A helical methionine sits at the center of this site on the Amphi-Trp domain-containing protein from a SAR202 cluster bacterium, offering a flexible, nonpolar side chain to a nanobody binder. All structures and outcomes here are computed, and none is measured in an experiment.

Target sequence: MNTSDSNEKSKVDSEFQKYSLVGSPFKDQLKELDRLIEKTKSGTNIQIETDQENLIAIAPMKAMQGKLKCSISKSETNNWLLKLKIN

Starting nanobody: EVQLQASGGGFVQPGGSLRLSCAASGATLSRYTSGWFRQAPGKEREFVSAISSGERPLHYYADSVKGRFTISRDNSKNTVYLQMNSLRAEDTATYYCAWVEIRIDEEVLDYWGQGTQVTVSS

Numbering runs sequentially along each chain, with no antibody scheme. That methionine, target Met61, initially meets binder Thr33 in CDR1, Phe37 and Phe47 in the framework, and Val100 in CDR3. Target Pro60 and Met64 extend the nonpolar patch. Nearby, binder Asp105 and Val108 form backbone hydrogen bonds with a target strand, at Ile72 and Cys70 respectively.

Every replacement is in the binder. Each trial is compared with the baseline, the best design so far, beginning with the starting nanobody.

Should we worry that T33L with A50G might harm binding?

Prediction: Yes, binding worsens, and the baseline stays. Binder Thr33 hydrogen-bonds to the backbone of target Ala57 and touches Met61. Leucine rests against target Ala57 and Pro60 but has no hydroxyl for that bond. In CDR2, glycine gives up a faint contact with target Ile58. The lost bond is a plausible cause, though neither replacement is tested alone.

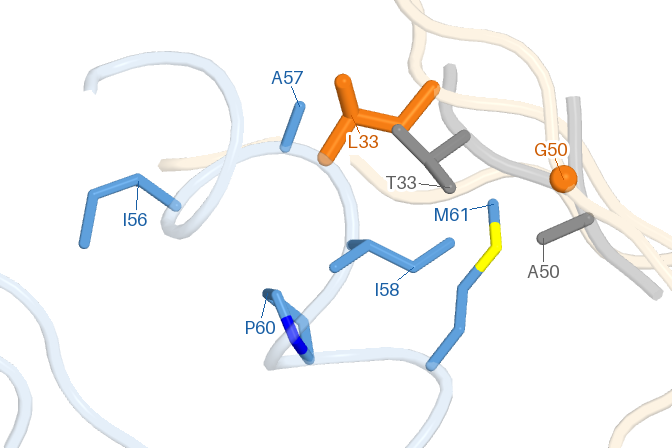
T33L and A50G near target Ala57, Ile58, Pro60 and Met61, with old side chains in gray, new ones in orange and target residues in blue. Here and below, any dashes link polar atoms that lie close in one sampled model; the text counts only contacts that most of the models share.

Is V100R a gain-of-affinity replacement?

Prediction: No, it greatly reduces affinity. Binder Val100 lies against target Pro60, Met61 and Met64. Arginine keeps those neighbors and adds a hydrogen bond to the Pro60 backbone, while binder Phe47 loses touch with target Met61. Placing a long, charged side chain in this nonpolar patch probably costs more than the bond repays.

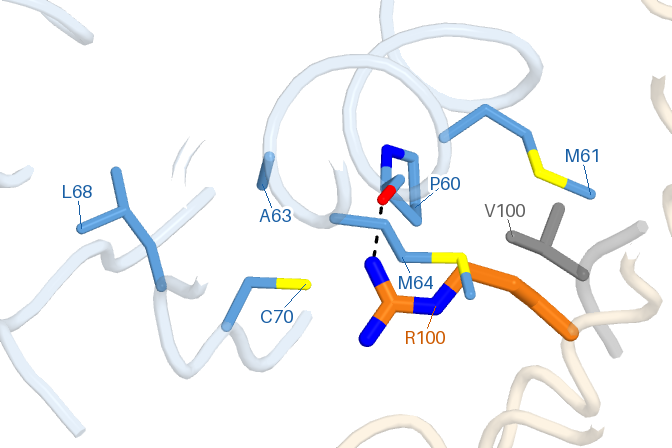
V100R with target Pro60, Met61, Met64 and their neighbors.

Does E106R reduce how well the binder holds onto the target?

Prediction: No, the hold is about the same, so the baseline stays. Glutamate and arginine at this CDR3 position both merely graze target Cys70, Ser71 and Ile72, which may be why reversing the charge matters so little.

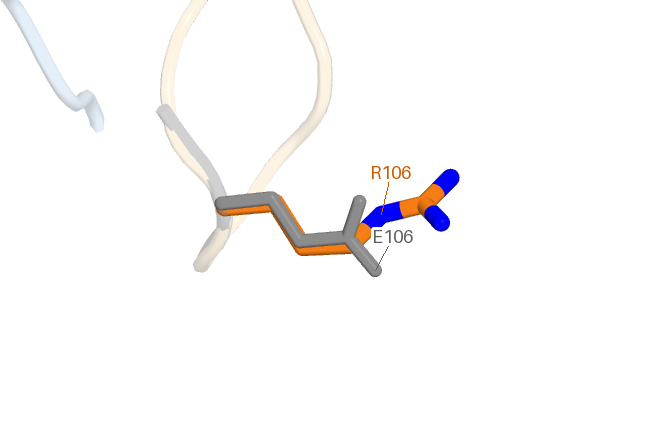
E106R, with no target residue close enough to draw.

True or false: T33I with V100I would boost the binder's affinity.

Prediction: False; affinity goes down. Binder Ile33 is branched like threonine and contacts target Ala57 and Met61, but the hydrogen bond is gone. Binder Ile100 still meets target Pro60, Met61 and Met64, while binder Phe47 parts from Met61. The missing hydroxyl, the added bulk or both could be responsible.

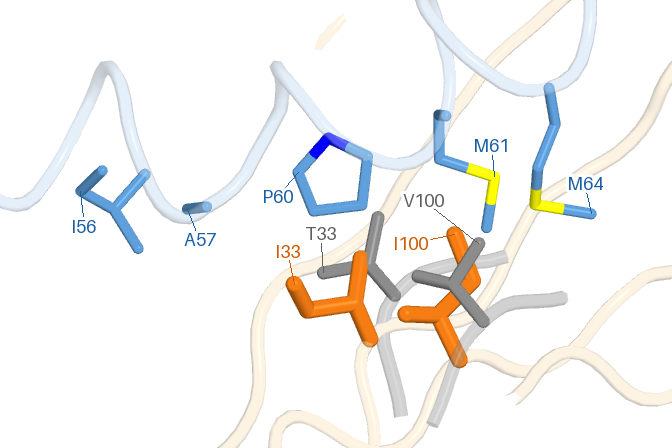
T33I and V100I beside target Ala57, Pro60, Met61 and Met64.

Does S34D sacrifice binding strength?

Prediction: No, strength is roughly preserved, and the baseline keeps serine. This CDR1 position has only a glancing contact with target Met61 before and after, so the new negative charge seems to have little bearing on the interface.

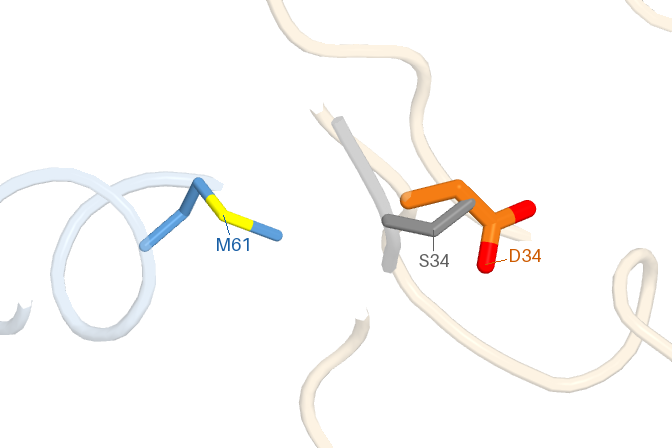
S34D near target Met61.

Is G54S expected to increase affinity for the target?

Prediction: No; little change is expected, and glycine stays. Neither residue at this CDR2 position keeps a consistent contact with the target. A salt bridge appears elsewhere, between binder Glu107 and target Lys69, without an evident benefit.

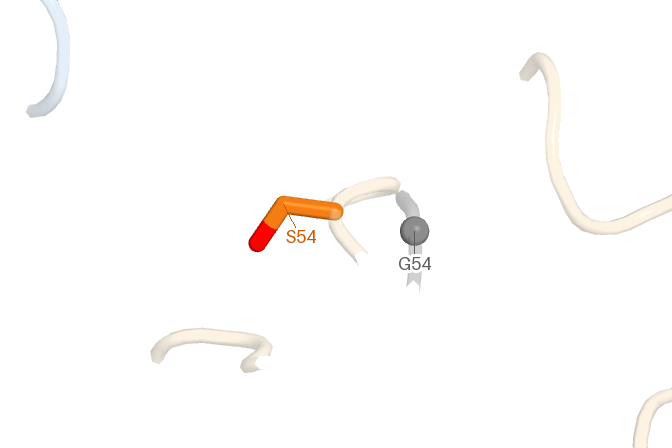
G54S, with no target residue within drawing range.

Is there reason to fear that A50G with D110K might wreck binding?

Prediction: Yes, binding becomes far worse. In the baseline, binder Ala50 brushes target Ile58 and Met61, and Asp110 in CDR3 lies against target Met64. The variant cannot be placed reliably on the target, so its contacts offer no explanation. A long, positive lysine may suit that spot poorly, but its effect cannot be separated from the glycine's.

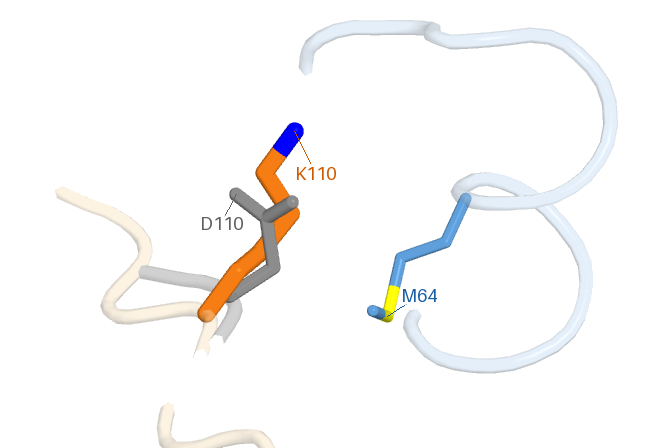
D110K near target Met64, with the variant laid onto the earlier design's pose.

Do T33H and D110F together bring a gain of affinity?

Prediction: No, they reduce affinity. Binder His33 touches target Ala57 but loses threonine's hydrogen bond and its contact with Met61. Binder Phe110 spreads across target Pro60, Met61 and Met64, while binder Val100 loses Met64. The ring may crowd its neighbor, or simply fail to offset the loss at position 33.

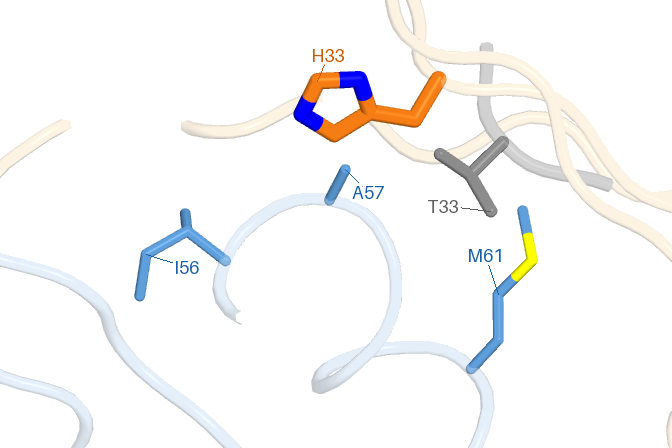
T33H beside target Ile56, Ala57 and Met61.

Does V100M loosen the binder's hold on the target?

Prediction: Yes, the hold is reduced. Methionine meets target Pro60, Met61 and Met64 just as valine does, so the contacts alone do not explain the drop. Compact valine may fit better than a longer chain that must give up flexibility on binding.

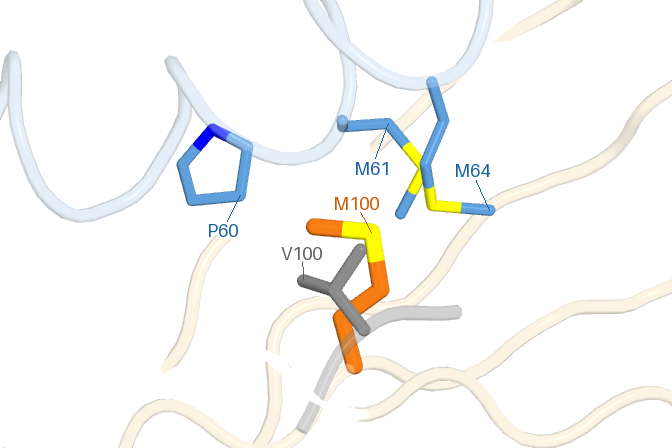
V100M with target Pro60, Met61 and Met64.

True or false: V100Y would raise affinity for the target.

Prediction: False; affinity falls. Tyrosine also keeps target Pro60, Met61 and Met64 as neighbors, and binder Ala50 makes fuller contact with Met61. Charged, flexible and aromatic replacements have now all fared worse than binder Val100, which suggests that space here is limited.

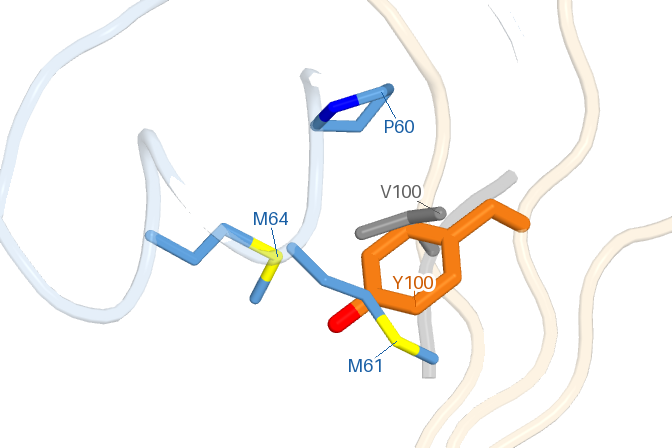
V100Y beside target Pro60, Met61 and Met64.

Does E106H cost any binding strength?

Prediction: No, strength is about level, and glutamate stays. Histidine skims target Ser71 and Ile72 and drops the faint contact with Cys70. As with arginine, this side chain appears to contribute little.

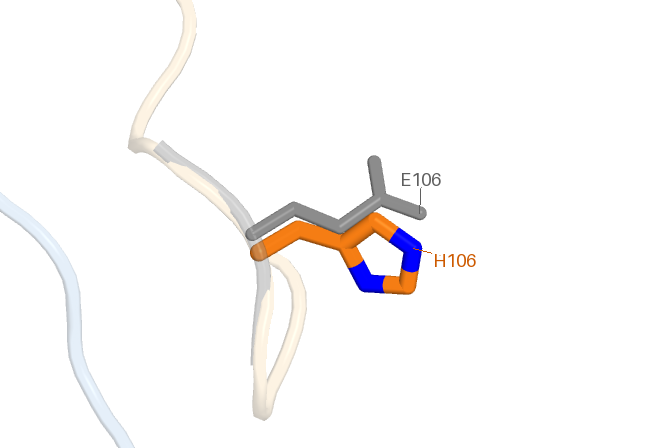
E106H, with no target residue near enough to show.

Should G35Y be expected to increase affinity?

Prediction: No; a large decrease is expected. Binder Gly35 in CDR1 only grazes target Met61. Tyrosine presses against target Met61 and Met64 and hydrogen-bonds to the Ala57 backbone. Meanwhile binder Thr33 loses its own bond to that residue, and binder Ile102 loses target Pro60. The ring apparently makes its contacts by disturbing the fit around it.

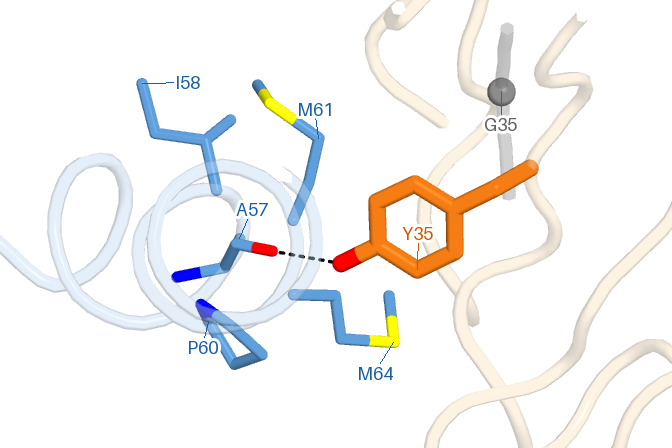
G35Y among target Ala57, Ile58, Pro60, Met61 and Met64.

Should we worry that V108S might harm binding?

Prediction: No, it should enhance binding, and V108S enters the baseline. Serine keeps this CDR3 position's backbone hydrogen bond with target Cys70 but gives up valine's contact with Pro60. Binder Ala98 now meets target Met64 as binder Val100 leaves it. Binder Ile102 trades target Ile72 for Ala57, and binder Ile104 takes up Ile72. The smaller side chain may let the loop settle more favorably.

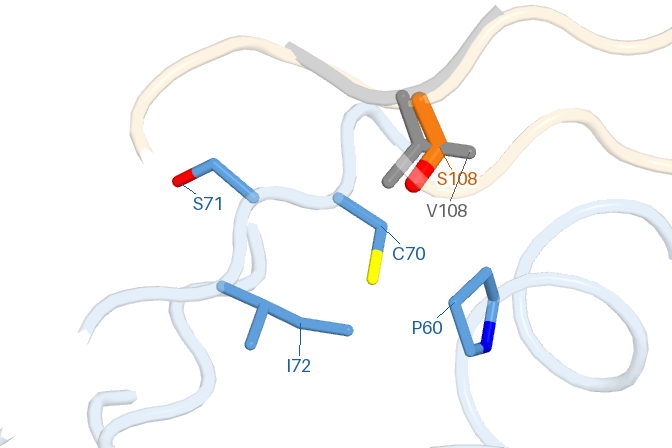
V108S beside target Pro60, Cys70, Ser71 and Ile72.

Do I102V and D110G together bring a gain of affinity?

Prediction: Yes, affinity improves, and both join V108S in the baseline. In CDR3, Val102 keeps target Pro60 but releases Ala57, and Gly110 scarcely reaches target Met64, where aspartate rested. Binder Glu44 loses a salt bridge with target Lys41, and binder Phe47 loses its contact with target Met61 and its backbone hydrogen bond to Gln65. These losses do not explain the gain. Less crowding, or removal of a charge beside the nonpolar patch, might help, but neither replacement can be credited alone.

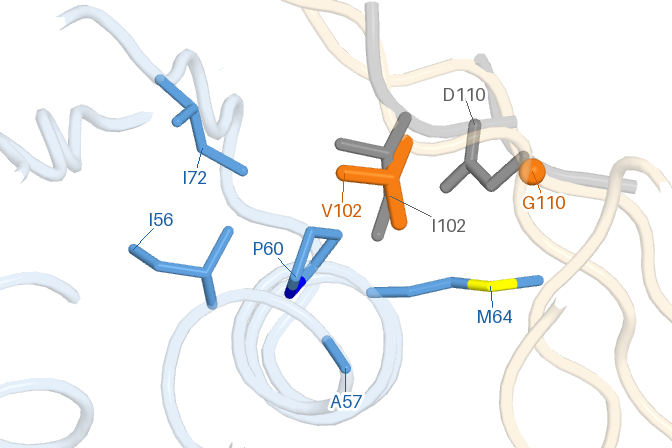
I102V and D110G with target Ala57, Pro60, Met64 and Ile72.

Does G110W reduce how well the binder holds on?

Prediction: Yes, the hold is greatly reduced. Tryptophan covers target Pro60, Met61 and Met64, far beyond glycine's reach, and binder Val102 gains target Ile72. However, binder Ala98 loses target Met64, and target Gln65 loses both its contact with binder Phe37 and its hydrogen bond with the backbone of binder Arg45. The bulky ring plausibly pushes the framework out of position.

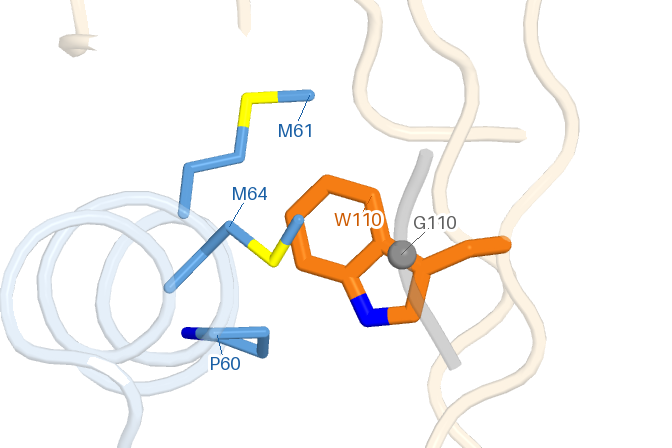
G110W beside target Pro60, Met61 and Met64.

True or false: E106Y would boost affinity.

Prediction: False; affinity stays about level, and the baseline is unchanged. Tyrosine, like glutamate, only brushes target Cys70, Ser71 and Ile72. Even an aromatic ring seems to find little to grip from here.

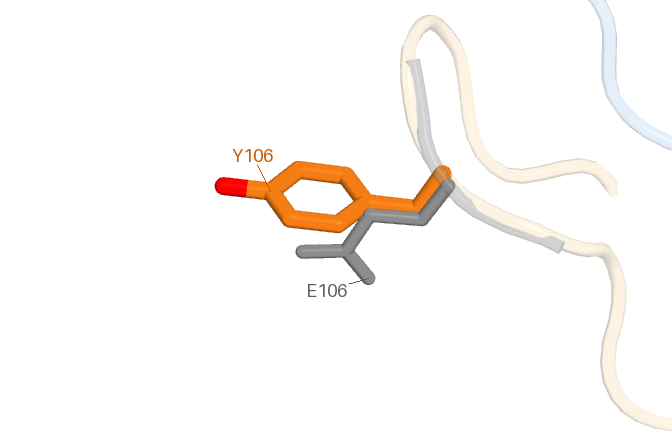
E106Y, with no target residue close enough to appear.

Does T33F with V102H sacrifice binding strength?

Prediction: Yes, a great deal of strength is sacrificed, and the baseline stays. Binder Phe33 touches target Ala57 but loses the hydrogen bond and the Met61 contact. Binder His102 keeps target Pro60, adds Ala57 and Ile72, and forms its own bond to the Ala57 backbone. The rings may crowd this stretch of helix, though their separate effects are unknown.

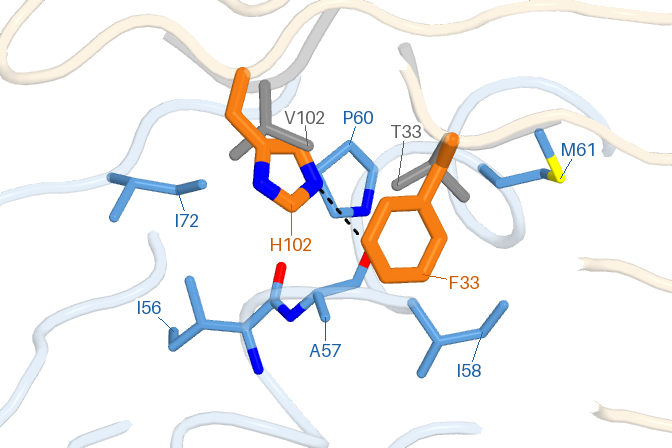
T33F and V102H near target Ala57, Pro60, Met61 and Ile72.

The best design overall carries I102V, V108S and D110G. It is predicted to bind far better than the starting nanobody, and its interface is modelled with confidence.

Final nanobody: EVQLQASGGGFVQPGGSLRLSCAASGATLSRYTSGWFRQAPGKEREFVSAISSGERPLHYYADSVKGRFTISRDNSKNTVYLQMNSLRAEDTATYYCAWVEVRIDEESLGYWGQGTQVTVSS

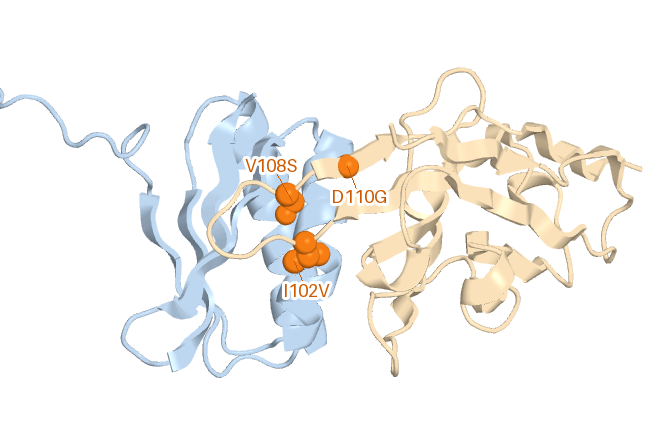
The whole final complex, with the target in pale blue, the binder in pale orange and the side chains that differ from the start as orange spheres.

The predictions favor a binder that covers target Pro60, Met61 and Met64 without crowding them. At the center, that means compact, nonpolar valine at binder position 100 and glycine over a bulky ring at 35. Binder Thr33 looks worth keeping for its hydrogen bond to the backbone of target Ala57: every variant replacing it fares worse, although each carries a second replacement.

In CDR3, the predictions favor small side chains: serine at 108, and valine at 102 together with glycine at 110. Binder Asp105 and Ser108 pair through their backbones with target Ile72 and Cys70, while nonpolar binder Ile104 meets target Ile72 and Trp80. Aromatic framework residues complete the modelled interface, though no trial tests them: binder Phe37 on target Met61 and Gln65, Phe47 on target Ile58, Tyr60 on target Phe26, Asn54 and Ile58, and Trp112 on target Met64.

Binder positions 34, 54 and 106 tolerate the replacements tried but offer no predicted gain. The predictions argue against long or charged side chains at 100, large rings at 35, 100 or 110, and probably loss of the hydroxyl at 33. Around this methionine patch, a side chain that adds contacts can still lower predicted affinity, so check what its neighbors lose.